Side-chain substitutions in a minibinder against a Roadblock/LC7 domain protein

The target is a Roadblock/LC7 domain protein from Thalassobacter.

Target sequence: MDVAKRMQSLRDQFPECTLMAFADLEAGMVLSVSADTSRMQEEISSLCSTAKAVLDHQANGPMEALISNGSDAGVFEAVLIEPEEVGVFLRSTIKQSDAFCCVCTSRISLQRFLPAVRAALDALEMPK

Starting binder sequence: SNSPLLMFYAVYKGKQAKKTLKELEKFMEKNKDTLEMKVTMEPVKGDKEKDEDKRKVKLHILIFTPISDEQDDELDKILKKYL

Backbone model:
Amino acid sequence: MDVAKRMQSLRDQFPECTLMAFADLEAGMVLSVSADTSRMQEEISSLCSTAKAVLDHQANGPMEALISNGSDAGVFEAVLIEPEEVGVFLRSTIKQSDAFCCVCTSRISLQRFLPAVRAALDALEMPK
Amino acid sequence: SNSPLLMFYAVYKGKQAKKTLKELEKFMEKNKDTLEMKVTMEPVKGDKEKDEDKRKVKLHILIFTPISDEQDDELDKILKKYL
Repeated sequence: MDVAKRMQSLRDQFPECTLMAFADLEAGMVLSVSADTSRMQEEISSLCSTAKAVLDHQANGPMEALISNGSDAGVFEAVLIEPEEVGVFLRSTIKQSDAFCCVCTSRISLQRFLPAVRAALDALEMPK
Repeated sequence: SNSPLLMFYAVYKGKQAKKTLKELEKFMEKNKDTLEMKVTMEPVKGDKEKDEDKRKVKLHILIFTPISDEQDDELDKILKKYL
């Protein structure tokens, strides 16, 4: 099953996810998009940039001190919670340049959504 | 390992961030035997609001251990309660 079909299947299962992108974080490129409505390319590129910043720990201030003391490796899952919007970012454990980048309404169940996205990303990246 | 497994970034008005932090501290103490978690606060850059209770504040939540389904559900509720 190709990536576009996997993303559409996830958004059918989780309609709170209004935008989902598959990205190459190393290249800074979005490879595929699934969305409820058309999105401007600037919005899609901004989502990818946000995903890279959050997953690579590239933040200044108090968080930088905590991370630099403990790790030079990025993280595999990050969630950005805002009053009306939740960003969800998963890095592949198999090919760490690959990530799913999601925008969801605040009604999204992270308990159900995160494992489902992880399973889809693993299935996409696992060799047969 | 000192690398976080999961990060949450949550944006609140300043007063609501403090309420959420208090609940996060209780959650961290309740789960201290199984959960390694760190929380920081910082003001949102570019916010021009002068009332400290209305200024946007970002919480950074770093989780260094696997969490159970029950912990995940409880954390989700804490983070969303005062949005």

All structures and outcomes here come from computation, and none has been measured in an experiment.

The first candidate makes two substitutions in the binder's first strand, L6F and V11E. Set against the starting design, it is predicted to bind less well. One change enlarges a leucine into an aromatic side chain, and the other puts a charge where a small hydrophobic residue stood. Neither design can be placed reliably on the target, so contacts cannot say which change matters.

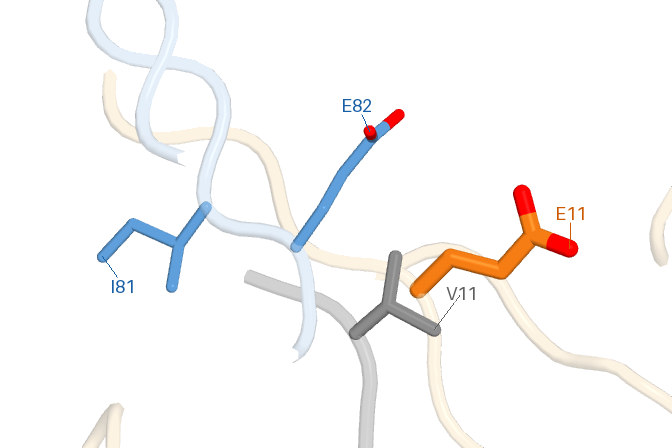
V11E is shown near target I81 and E82, with the old side chain in gray, the new one in orange and the target's residues in blue. Each close-up shows one of several predicted models, with close polar atoms joined by dashes; only those that persist from model to model count as bonds in the text.

The computed verdict on A10L, also in the first strand, is reduced binding. Leucine needs much more room than alanine, but with no dependable model of either complex, crowding is only a guess.

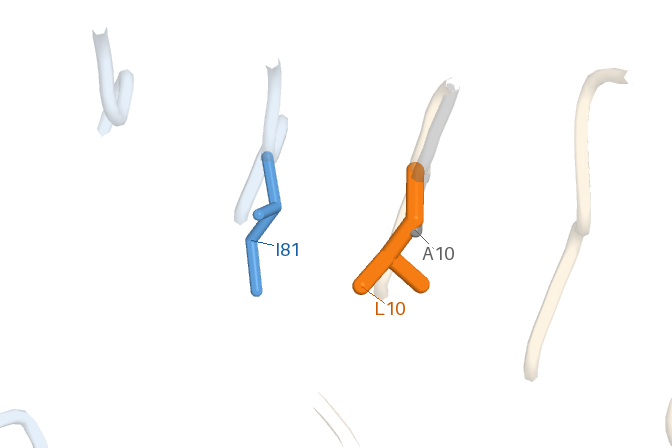
A10L is shown with target I81.

F8D leaves the design a weaker binder in the prediction. Aspartate removes an aromatic surface from the first strand and is generally a poor strand former. Either could hurt, though the binding geometry is uncertain both before and after.

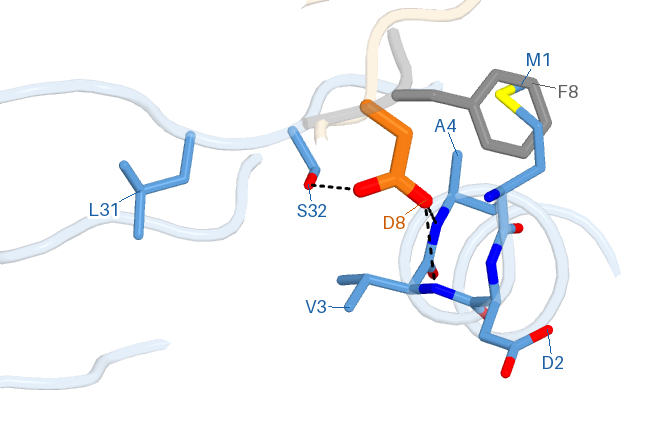
F8D is shown with target M1, D2, V3, A4, L31 and S32, with the old binder laid onto the new pose.

In terms of predicted binding, M7N with A10Y is a step backward from the starting design. The first strand receives a short polar side chain at one position and a bulky ring at another. The binder still has no settled place on the target, and the two effects cannot be separated.

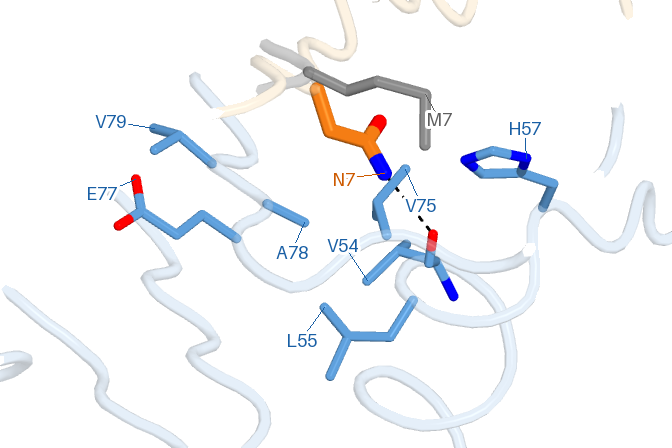
M7N is shown among target residues including V54, H57, V75, E77 and V79.

The K38V candidate is expected to bind the target worse. Valine usually suits a strand, and this position lies in the binder's second one, so general preferences would not have anticipated the result. There are no trustworthy contacts to explain it.

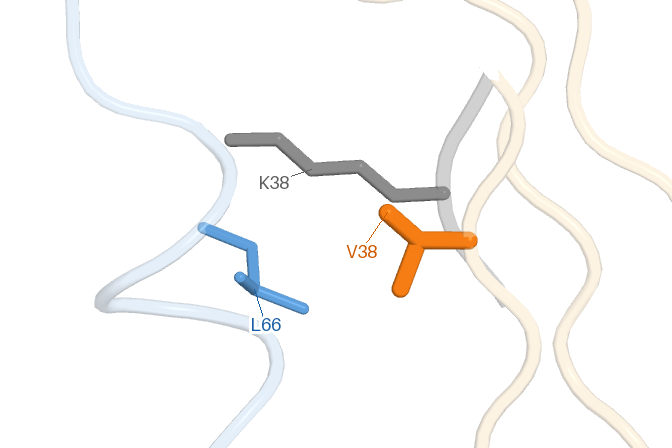
K38V is shown with target L66.

L79V, in the binder's second helix, is compared with the starting design, and its modelled binding is inferior. Valine is shorter than leucine and less comfortable in a helix. That is a plausible cost, but the complex is too uncertain to confirm it.

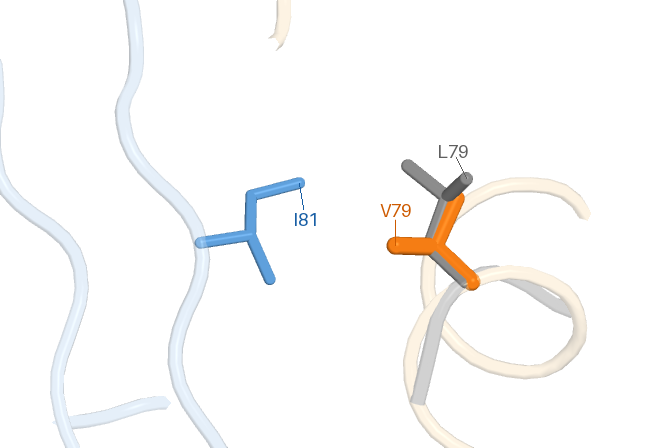
The binder's L79V is shown with target I81, with the old binder laid onto the new pose.

For S3L, the predicted verdict is essentially unchanged binding. A hydrophobic side chain in the loop near the binder's N terminus does nothing to resolve how the proteins meet. The starting sequence remains the best design so far.

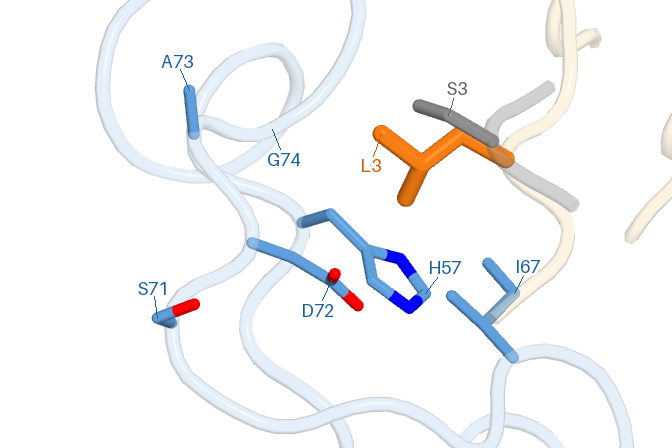
S3L is shown with target H57, I67 and the stretch from S71 to G74.

M7V makes the design a far stronger binder in the prediction. Where the methionine version has no well-defined position, this one docks with its first strand along a strand of the target. The backbone of binder V7 hydrogen bonds to the backbones of target E77 and V79, while its side chain rests against target V75.

Valine branches at its beta carbon, which favors an extended backbone, and it is more compact than methionine. The likely explanation is that it both shapes the strand for pairing and fits the space beside it. M7V is carried forward.

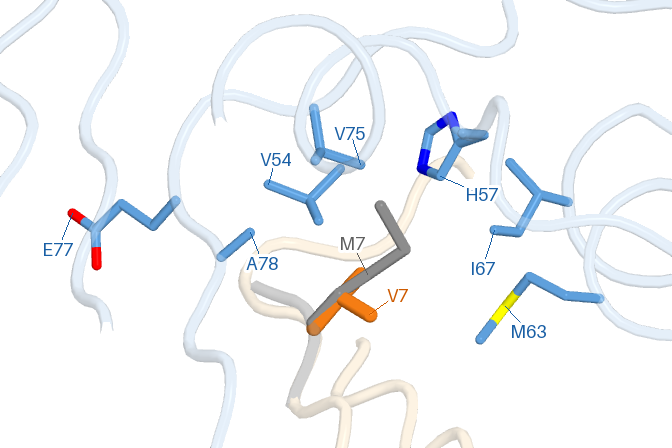
M7V is shown among target residues including V54, H57, M63, V75 and E77.

In terms of computed binding, Y9R is a large step backward from the best design so far. Binder Y9 continues the first strand's pairing through backbone hydrogen bonds with target V79 and I81. Its ring lies against target V54, M63 and L80, and its side chain hydrogen bonds to the backbone of V54. With arginine, the binder no longer docks convincingly, probably because a flexible, charged side chain is a poor replacement for a ring on this hydrophobic patch. Tyrosine stays.

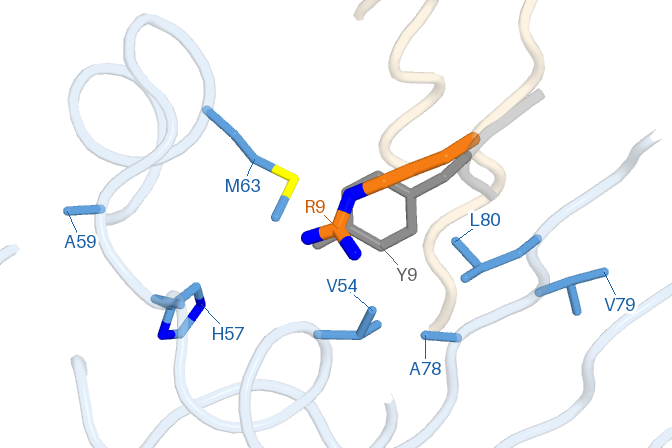
Y9R is shown among target residues including V54, M63, V79 and L80.

The L62I candidate is predicted to bind worse. In the binder's third strand, L62 touches target M63 and I67, whereas isoleucine touches M63 and L66. Elsewhere, binder V7 gains contact with target M63, and binder F8 loses contact with target I81. Moving the side chain's branch point seems to shift packing across the interface, although the contacts do not show which shift is costly. The substitution is dropped.

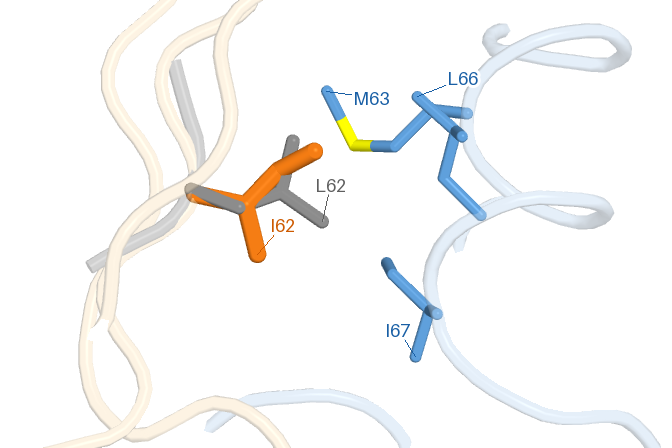
L62I is shown with target M63, L66 and I67.

A candidate combining F8I and L62E is set against the best design so far, and its predicted binding is superior. In the first strand, F8 touches target V79 and I81, while isoleucine here keeps only I81. At binder position 62, glutamate gives up the hydrophobic contacts with target M63 and I67 and hydrogen bonds to target H57. Binder P4 also loses contact with target I67, and binder Y9 loses its hydrogen bond to target V54.

The new polar bond may outweigh these losses, or a beta-branched isoleucine may steady the pairing strand. Neither substitution is tested alone, so the credit belongs to the pair, and both are carried forward with M7V.

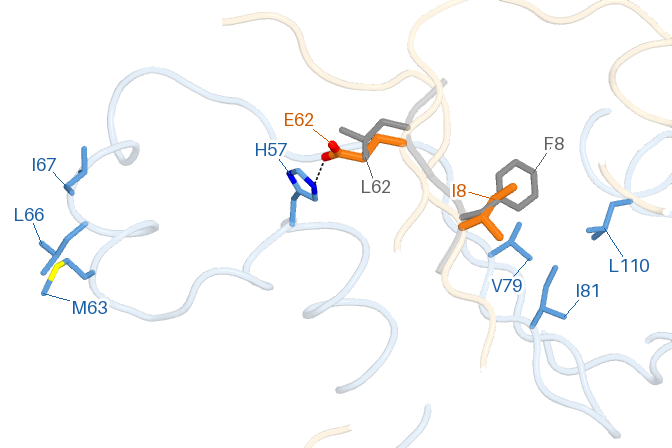
F8I and L62E are shown with target residues including H57, M63, I67, V79 and I81.

The modelled verdict on I8T with D69L is reduced binding. Threonine at binder position 8 touches target V79 as well as I81. In the second helix, D69 hydrogen bonds to target Q111, while leucine leans against that residue and has a backbone hydrogen bond with it. No partner is lost, so the contacts give no clear explanation. A polar hydroxyl may sit poorly against valine and isoleucine, but this candidate cannot isolate that effect. Neither change is kept.

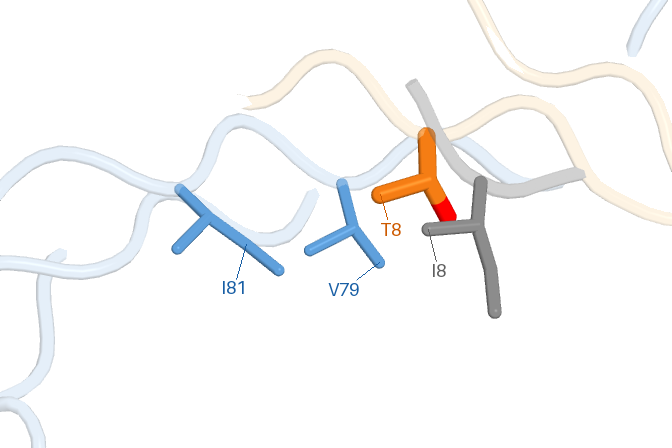
I8T is shown with target V79 and I81.

D72L, in the binder's second helix, leaves it a much stronger predicted binder. The aspartate touches only target Q111, whereas leucine also reaches target L110. Other binder residues join in: L6 meets target L114, and D76 both touches target L110 and hydrogen bonds to its backbone. Replacing a charge with a hydrophobic side chain probably lets the binder settle more closely against the leucines of this target helix. D72L becomes part of the best design so far.

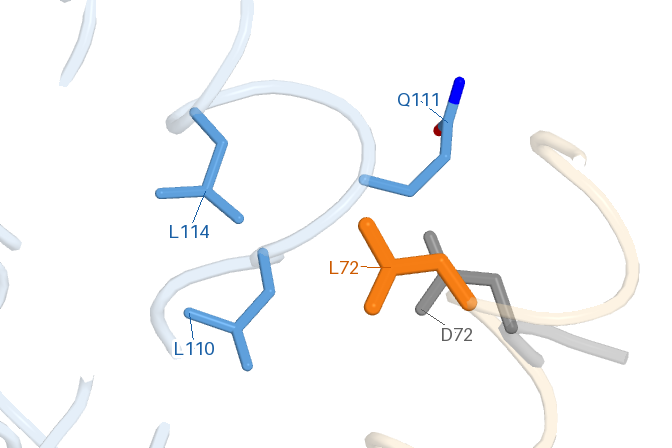
The binder's D72L is shown with target L110, Q111 and L114.

In terms of predicted binding, D69L on its own is neither a gain nor a loss. Aspartate and leucine both lie against target Q111, with a backbone hydrogen bond replacing the aspartate's bond. Contact with target L114 passes from binder L6 to binder L72, in what looks like an even trade. This points toward I8T as the costly half of the earlier pair, though the surrounding design has since changed. D69 is retained.

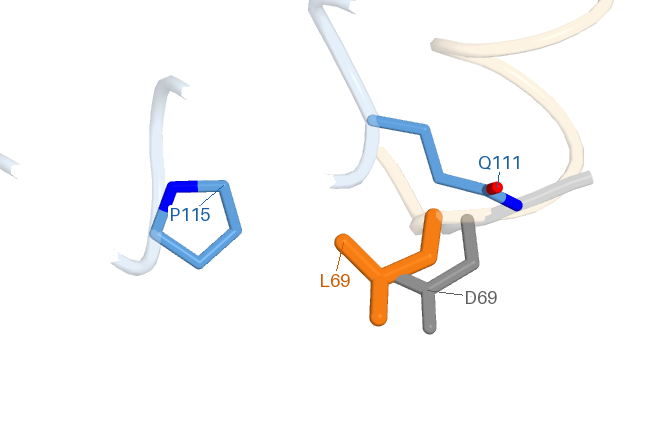
D69L is shown with target Q111 and P115.

The H60P candidate is expected to bind about as well as the best design so far. Binder H60, in the third strand, touches and hydrogen bonds to target H57, while proline makes no consistent contact with the target. Proline also tends to disturb strands, so the tolerance is surprising. Perhaps binder E62 and other neighbors engage H57 well enough already. With nothing gained, the histidine stays.

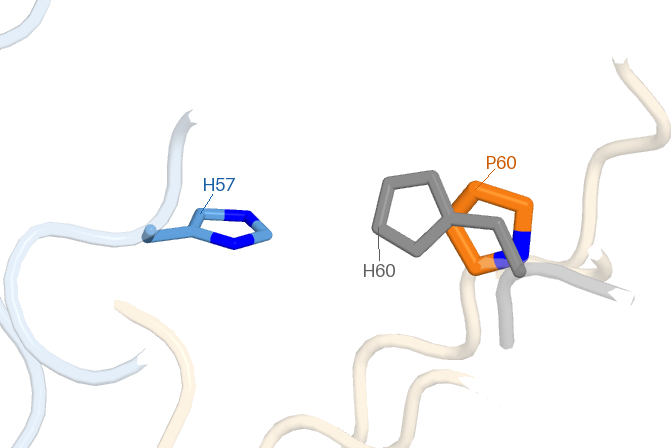
H60P is shown with target H57.

When S3H is set against the best design so far, the two are indistinguishable in computed binding. The binder's serine only grazes target G74, and histidine merely brushes target D72 and G74. As with S3L, the result suggests a peripheral loop position where the side chain matters little. Serine is kept.

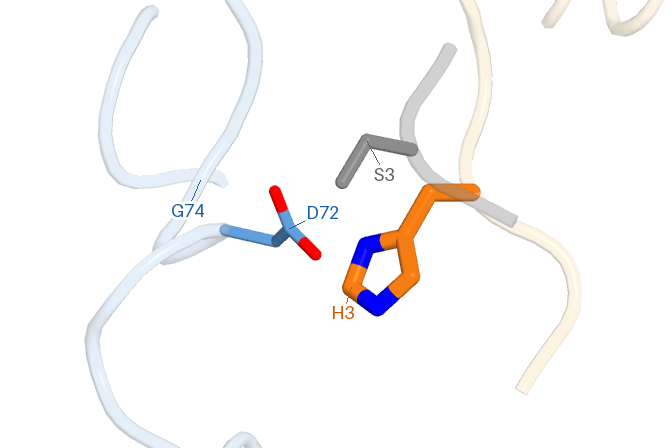
S3H is shown with target D72 and G74.

The predicted verdict on A10L with V11K is reduced binding. In the first strand, leucine turns A10's glancing contact with target I81 into a fuller one. However, binder V11 pairs its backbone with target I81 and rests against target E82, while lysine retains only a faint contact with I81. Binder D69 also loses its hydrogen bond to target Q111. This end of the strand pairing appears to loosen, and either substitution could be responsible, since A10L also fares worse alone in the starting design. Both are dropped.

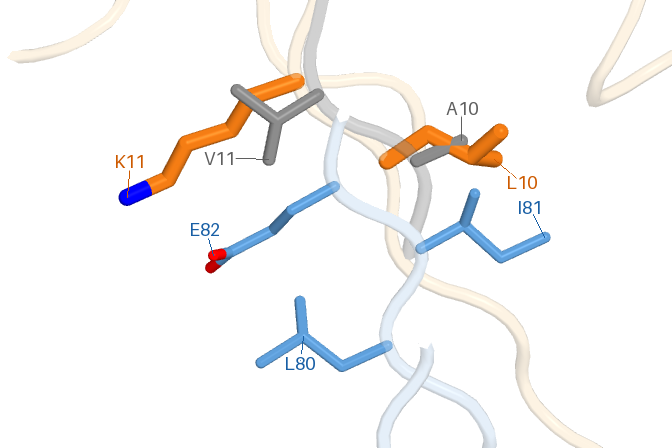
V11K and A10L are shown with target L80, I81 and E82.

The best design overall carries M7V, F8I, L62E and D72L. It has a confidently modelled interface and is predicted to bind far better than the starting design.

Final binder sequence: SNSPLLVIYAVYKGKQAKKTLKELEKFMEKNKDTLEMKVTMEPVKGDKEKDEDKRKVKLHIEIFTPISDEQLDELDKILKKYL

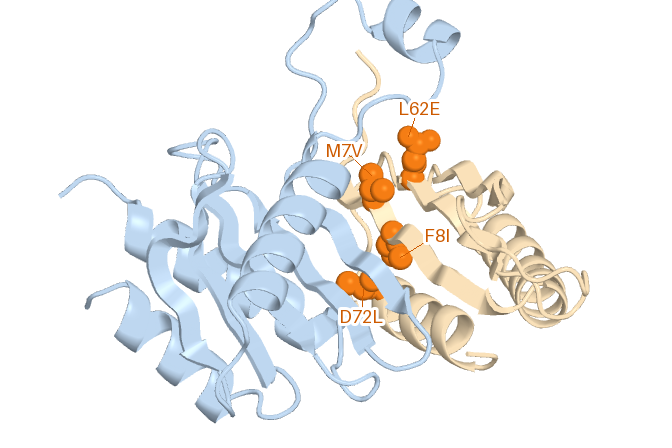
The whole final complex is shown with the target in pale blue, the binder in pale orange and the side chains that differ from the start as orange spheres.

The predictions favor a binder that pairs a strand with the target's, using the backbones of binder positions 7, 9 and 11 to meet target E77, V79 and I81. Position 7 does best with a compact, beta-branched valine against target H57 and V75, and position 9 with an aromatic tyrosine against target V54. Hydrophobic residues accompany them in the final design: binder I8 lies on target V79 and I81, binder L6 reaches target E77 and L114, and binder V11 meets target E82.

They also favor a second hold on the target's helix, with a hydrophobic leucine at binder position 72 against target L110 and Q111. Around it, binder D69 hydrogen bonds to target Q111, while binder D76 and K80 bond to the target's backbone, at L110 and at S106 and I108 respectively. Binder L79 and L83 help cover target I81. In the third strand, a glutamate at binder position 62 that bonds to target H57 is favored, at least together with I8. Binder positions 3, 60 and 69 tolerate the substitutions tried there singly, without benefit.

What the predictions disfavor most clearly is methionine at binder position 7, arginine at 9 and aspartate at 72, with isoleucine at 62 a lesser setback. Charged or polar side chains at 8 and 11, bulk at 10, and valine at 38 or 79 also look best avoided, though that advice rests on paired substitutions or uncertain complexes.